Student: How does a binder grip a mostly greasy helical surface that offers few polar anchors? The target is a CPBP family intramembrane glutamic endopeptidase from Weissella cibaria, and the binder is a 91-residue miniprotein.

Target: MTSAPGLIIETVIIAPILEELIFRGVFLSGWSTVFGISKISLGSGIFISSGIFALLHTSDFSINLLPYFVVGVILASSYIKTKRIEIPILGHMFLNFLAFII

Starting binder: SSQLKFAISFLDAMEDFTIFVLEITADQIEDAEKELEDAKDDGASPDEIKRKEKKLRDLIRGYDADDLNLLAVRIMRAKKEAMLAEEEAAA

The two are predicted to dock like this:
Amino acid sequence: MTSAPGLIIETVIIAPILEELIFRGVFLSGWSTVFGISKISLGSGIFISSGIFALLHTSDFSINLLPYFVVGVILASSYIKTKRIEIPILGHMFLNFLAFII
Amino acid sequence: SSQLKFAISFLDAMEDFTIFVLEITADQIEDAEKELEDAKDDGASPDEIKRKEKKLRDLIRGYDADDLNLLAVRIMRAKKEAMLAEEEAAA
């Protein structure tokens, strides 16, 4: 059982770091290695990685996927544009922090 | 749940993929090291040597990043597997 402070650290700090390393560090970078850096390749990589990201954060194929998909697209795009993993990590941490206080 | 099983399968694929990339990158580092040494032995220009040194540093940086990525995949997979085991024990 995770305490309330432990839950905040896990959700706001640890999970965003691990998730961004996986979805941007492994998946999106690997996609570019295999399919190249054309606009079509990058766009499809963003779309598919964001789809998987959303599916791992919801339990159904409903409109409830959309907020997670949008977040996925924003975070993936920020990584592609900046080439810095710390940018989507910090953005993800901020979004999860807002979810705790709202 | 089926969502946890999906997550574990995805992370398993990401682990295998990361290991594959690390193996390729290790070979690329070895090749880049030889290219740099050969360029030095052949008396290549300082500019060419600097370009080859940069290529090697970039490959090593990429390898180190993928090594960390592998750790992240393994941590997340272990977490999801523990969650599934707890869920199945409660059923």

Tutor: Nonpolar contact depends on shape, so side chains must fit as well as shed water. Every structure and outcome here is a prediction, with no measured affinity behind it. We compare each candidate with the parent, the best design so far.

Student: A72, on the binder's second helix, rests against target L21. How would A72F change engagement?

Tutor: It is predicted to weaken it. No reliable pose emerges, but a phenyl ring may be too bulky here.

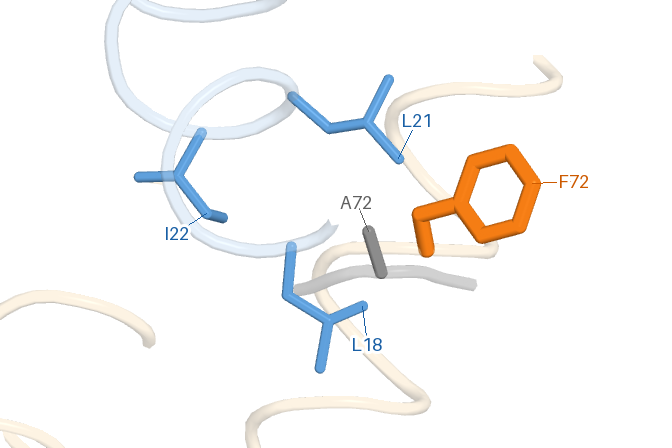
A72F near target L18, L21 and I22, with the old side chain gray, the new one orange and target residues blue. These views use one predicted model apiece and draw its polar contacts as dashes; the text follows the consensus of the predictions, so the two can differ.

Student: Suppose that alanine becomes glutamate. Is A72E an upgrade?

Tutor: No, a large predicted downgrade, with no trustworthy placement. Burying a charge against the target's leucine is probably costly.

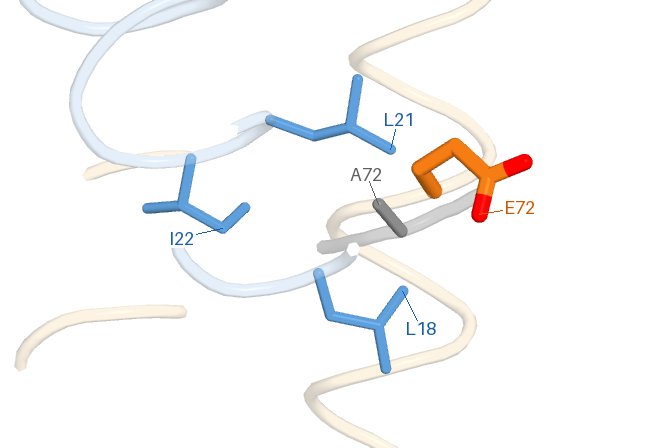
A72E near target L18, L21 and I22.

Student: Q3, on the binder's first helix, hydrogen-bonds to the backbone of target T58 and touches S59. Would Q3D bind less well?

Tutor: Yes, less well in the model, and the pose is uncertain. Aspartate is shorter and lacks glutamine's hydrogen-bond donor, so it may miss that loop.

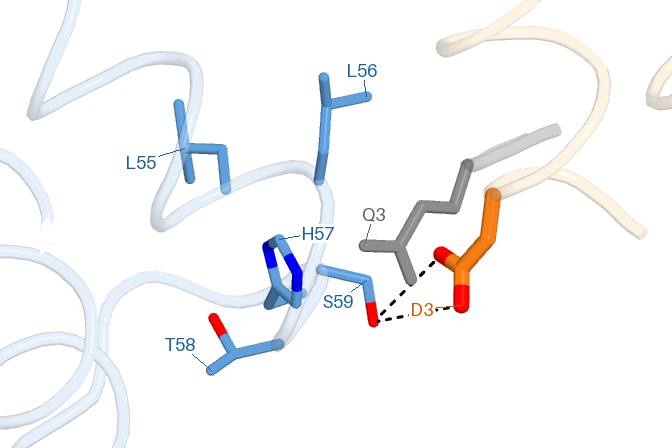
Q3D near target residues L55 through S59.

Student: Binder F20 has no steady contact, while M76 lies against target L18 and I22. Should F20Y/M76D bind worse?

Tutor: No, it should bind better, and it becomes the parent. Y20 grazes target V34, and D76 keeps methionine's partners. These contacts hardly explain the gain, and neither substitution can be credited alone.

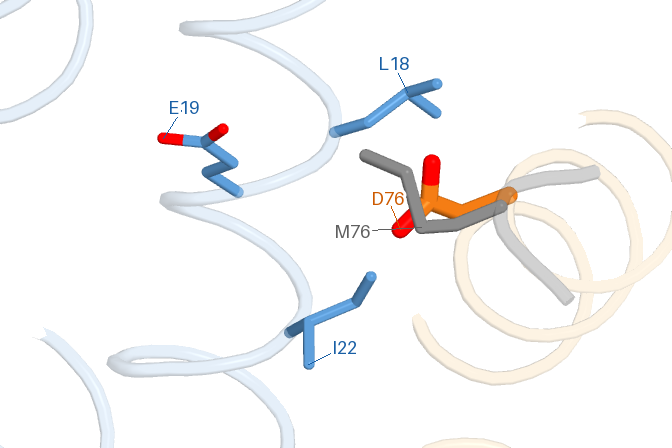
M76D near target L18, E19 and I22.

Student: Binder V73 just brushes target I22 and V26. Is the effect of V73I on affinity positive, negative or null?

Tutor: Negative, as computed. Isoleucine settles against V26 but no longer touches I22, so the extra carbon may disturb the fit.

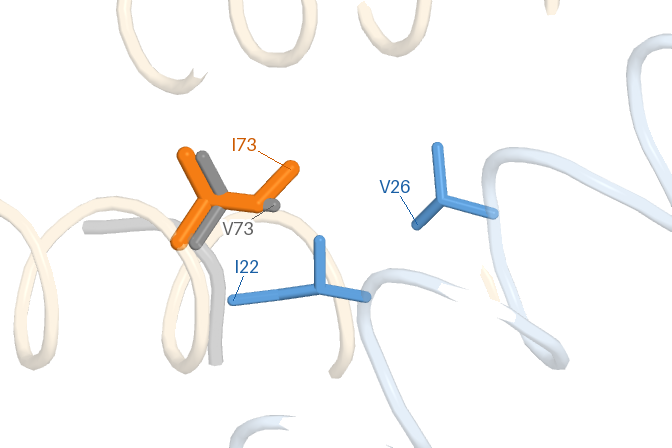
V73I near target I22 and V26.

Student: Binder D76 sits against target L18 and I22. How would D76V change engagement?

Tutor: It is expected to weaken it greatly, leaving no dependable pose. Greasy neighbors are evidently no guarantee. Methionine and aspartate both work here, so valine's branching next to the backbone may be the trouble.

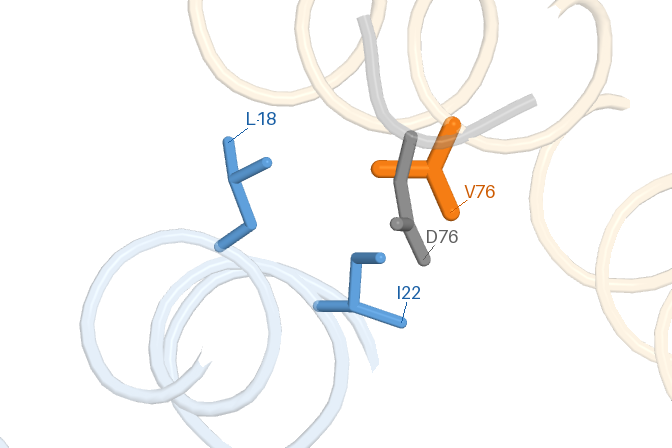
D76V near target L18 and I22.

Student: Binder F10 nestles among target F23, F27, I52 and L56, while binder L68 has no steady partner. Would F10E/L68V be an upgrade?

Tutor: No, a severe predicted downgrade, without a convincing pose. I suspect the carboxylate in that nonpolar pocket, though L68V may contribute.

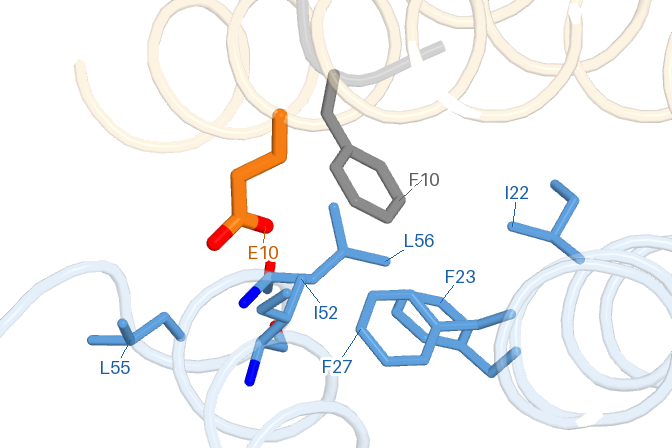
F10E near target I22, F23, F27, I52, L55 and L56.

Student: F10M/A72I changes that same ring and the alanine beside target L21. Would it bind less well?

Tutor: Yes, far less well by prediction, and its placement is unresolved. Methionine may fill the pocket poorly, isoleucine may crowd L21, or both.

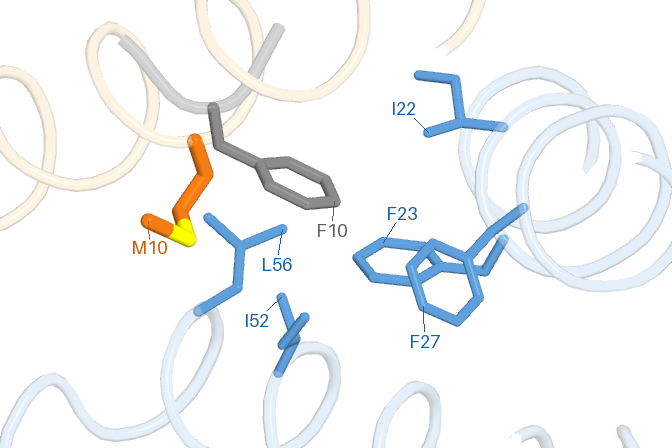
F10M near target I22, F23, F27, I52 and L56.

Student: F10W/F17N/Y20Q alters the pocket residue, F17 against target V26, G30 and V34, and Y20 at the edge of V34. Should it bind worse?

Tutor: Yes, much worse is expected, with no credible pose. Tryptophan could overfill the pocket while the amides give up nonpolar contact, but the effects cannot be separated.

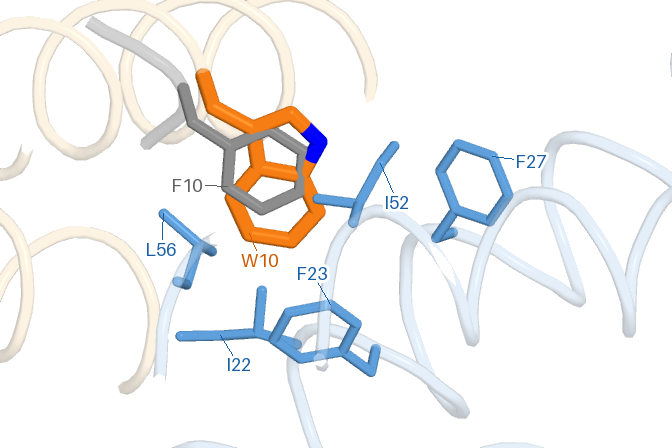
F10W near target I22, F23, F27, I52 and L56.

Student: Binder T25 makes no lasting contact with the target. Is the effect of T25V positive, negative or null?

Tutor: Positive in the prediction, so it is carried forward. Valine makes no lasting contact either, leaving the gain unexplained by the interface. It might steady the binder's own fold.

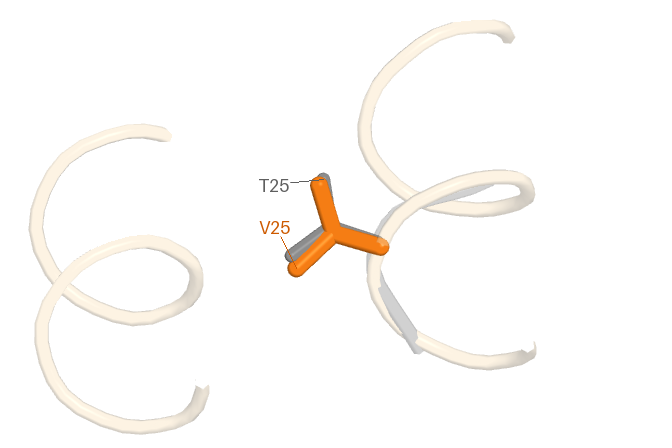
T25V, with no target residue close enough to draw.

Student: Binder F6 leans on target L56, and M14 on V26 and F27. How would F6W/M14I change engagement?

Tutor: The model has it weakening. W6 keeps L56, but I14 reaches only V26, and binder F10 also loses target F27. Methionine's reach may matter, although W6 could share the blame.

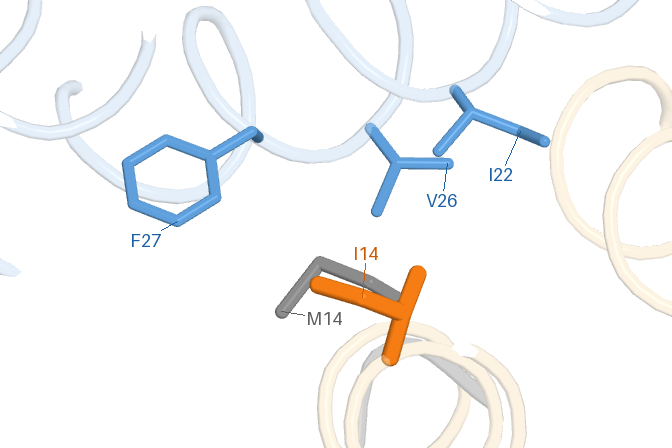
M14I near target I22, V26 and F27.

Student: Binder I75 presses on target L18. Would I75N be an upgrade?

Tutor: No, a large computed downgrade, and the pose becomes unreliable. A polar amide is probably a poor cover for that leucine.

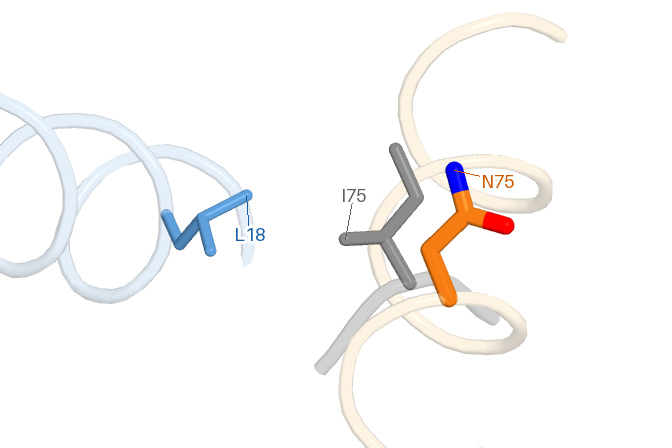
I75N near target L18.

Student: Binder F6 contacts target L56, A7 skims it, and binder T18 skims target V26. Would F6R/A7V/T18W bind less well?

Tutor: No, it is predicted to bind better and is the new parent. R6 only brushes target L56, T58 and S59, V7 sits against L56, and W18 covers G25, V26 and S29. Valine may take over the ring's job, but its contribution is not isolated.

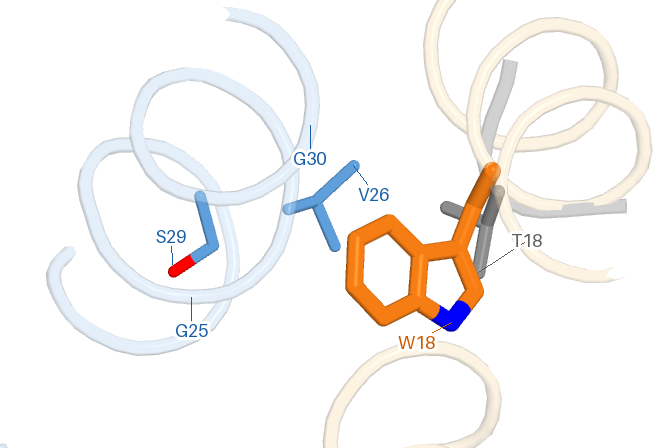
T18W near target G25, V26, S29 and G30.

Student: Binder L11 touches target I22, F17 now touches F27, G30 and V34, and A72 touches L21. Should L11W/F17I/A72I bind worse?

Tutor: Yes, it should be far worse. The pose shifts: W11 meets target I22 and V26, but I17 and I72 have no steady partners, and binder M14 loses V26. Binder Q3 trades its backbone hydrogen bonds with target L56 and T58 for one with H57, and binder S1 gains a backbone hydrogen bond to target E10. These new bonds apparently cannot repay the lost packing.

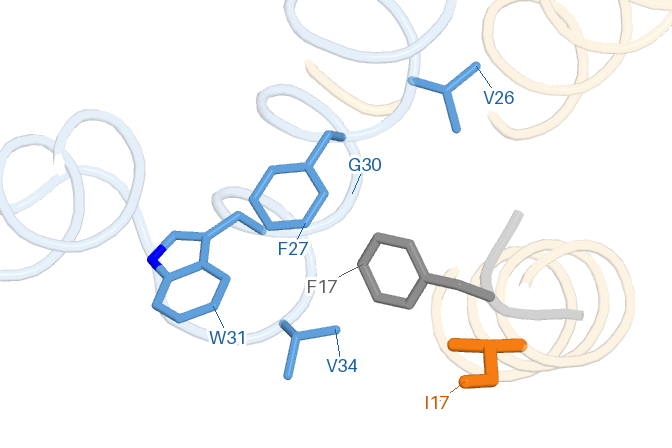
F17I near target V26, F27, G30, W31 and V34.

Student: Binder W18 spreads over target G25, V26 and S29. Is the effect of W18S positive, negative or null?

Tutor: Positive, as modelled, and we keep it. Serine touches only V26, so added contact is not the explanation. Perhaps a small residue lets the helices settle together. It also suggests that tryptophan's bulk was unnecessary for the earlier gain.

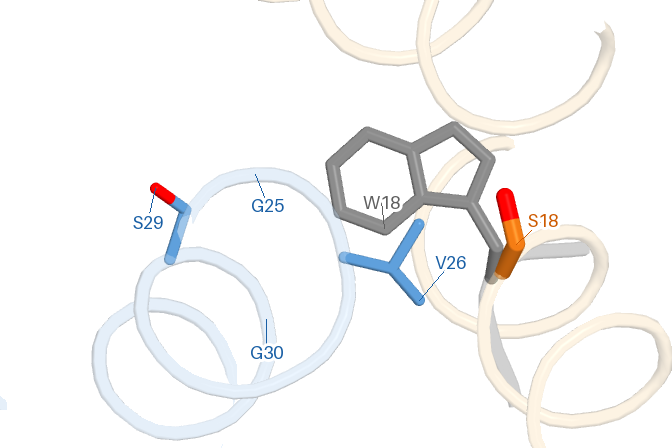
W18S near target G25, V26, S29 and G30.

Student: Binder Q3 hydrogen-bonds to the backbone of target L56 and T58. How would Q3M change engagement?

Tutor: Predicted engagement is about unchanged, so the parent stays. Methionine lies along target L56, T58 and S59, and this packing may offset the lost hydrogen bonds. Given aspartate's result, length and neutrality may matter more than the bonds.

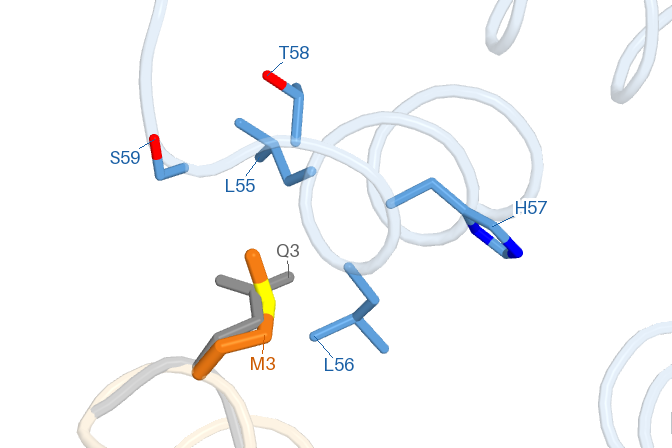
Q3M near target residues L55 through S59.

Student: Which design is best overall?

Tutor: The one carrying F6R/A7V/T18S/F20Y/T25V/M76D. It has a confidently modelled interface and is predicted to bind far better than the start.

Final binder: SSQLKRVISFLDAMEDFSIYVLEIVADQIEDAEKELEDAKDDGASPDEIKRKEKKLRDLIRGYDADDLNLLAVRIDRAKKEAMLAEEEAAA

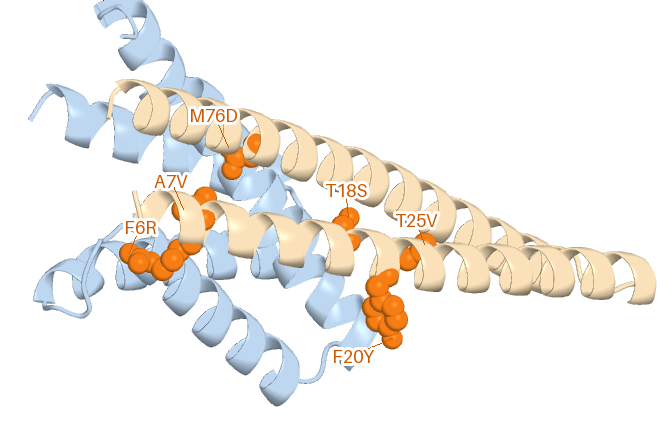
The final complex, with the target pale blue, the binder pale orange and side chains that differ from the start as orange spheres.

Student: So what does this target want from a binder?

Tutor: The predictions favor a fitted nonpolar face. On the binder's first helix, that means F10 against target F23, I52 and L56, flexible M14 against V26 and F27, and aromatic F17 reaching G30 and V34. Binder V7 and L11 cover target L56 and I22, while Y20, V21 and I24 extend the face over T33 and V34. Substitutions at 10, 11, 14 and 17 came only in combinations, so their individual preferences are tentative. Position 3 suits a long neutral side chain, and position 18 suits serine.

On the second helix, the predictions favor small A72 against target L21, nonpolar I75 against L18, valine over isoleucine at 73, and aspartate over valine at 76. Binder N69 hydrogen-bonds to the backbone of target G25, and K79 forms a salt bridge with target E10, though neither was varied. The predictions argue against bulk or charge at binder position 72, aspartate at 3, asparagine at 75 and, tentatively, replacing the phenylalanines at 10 and 17.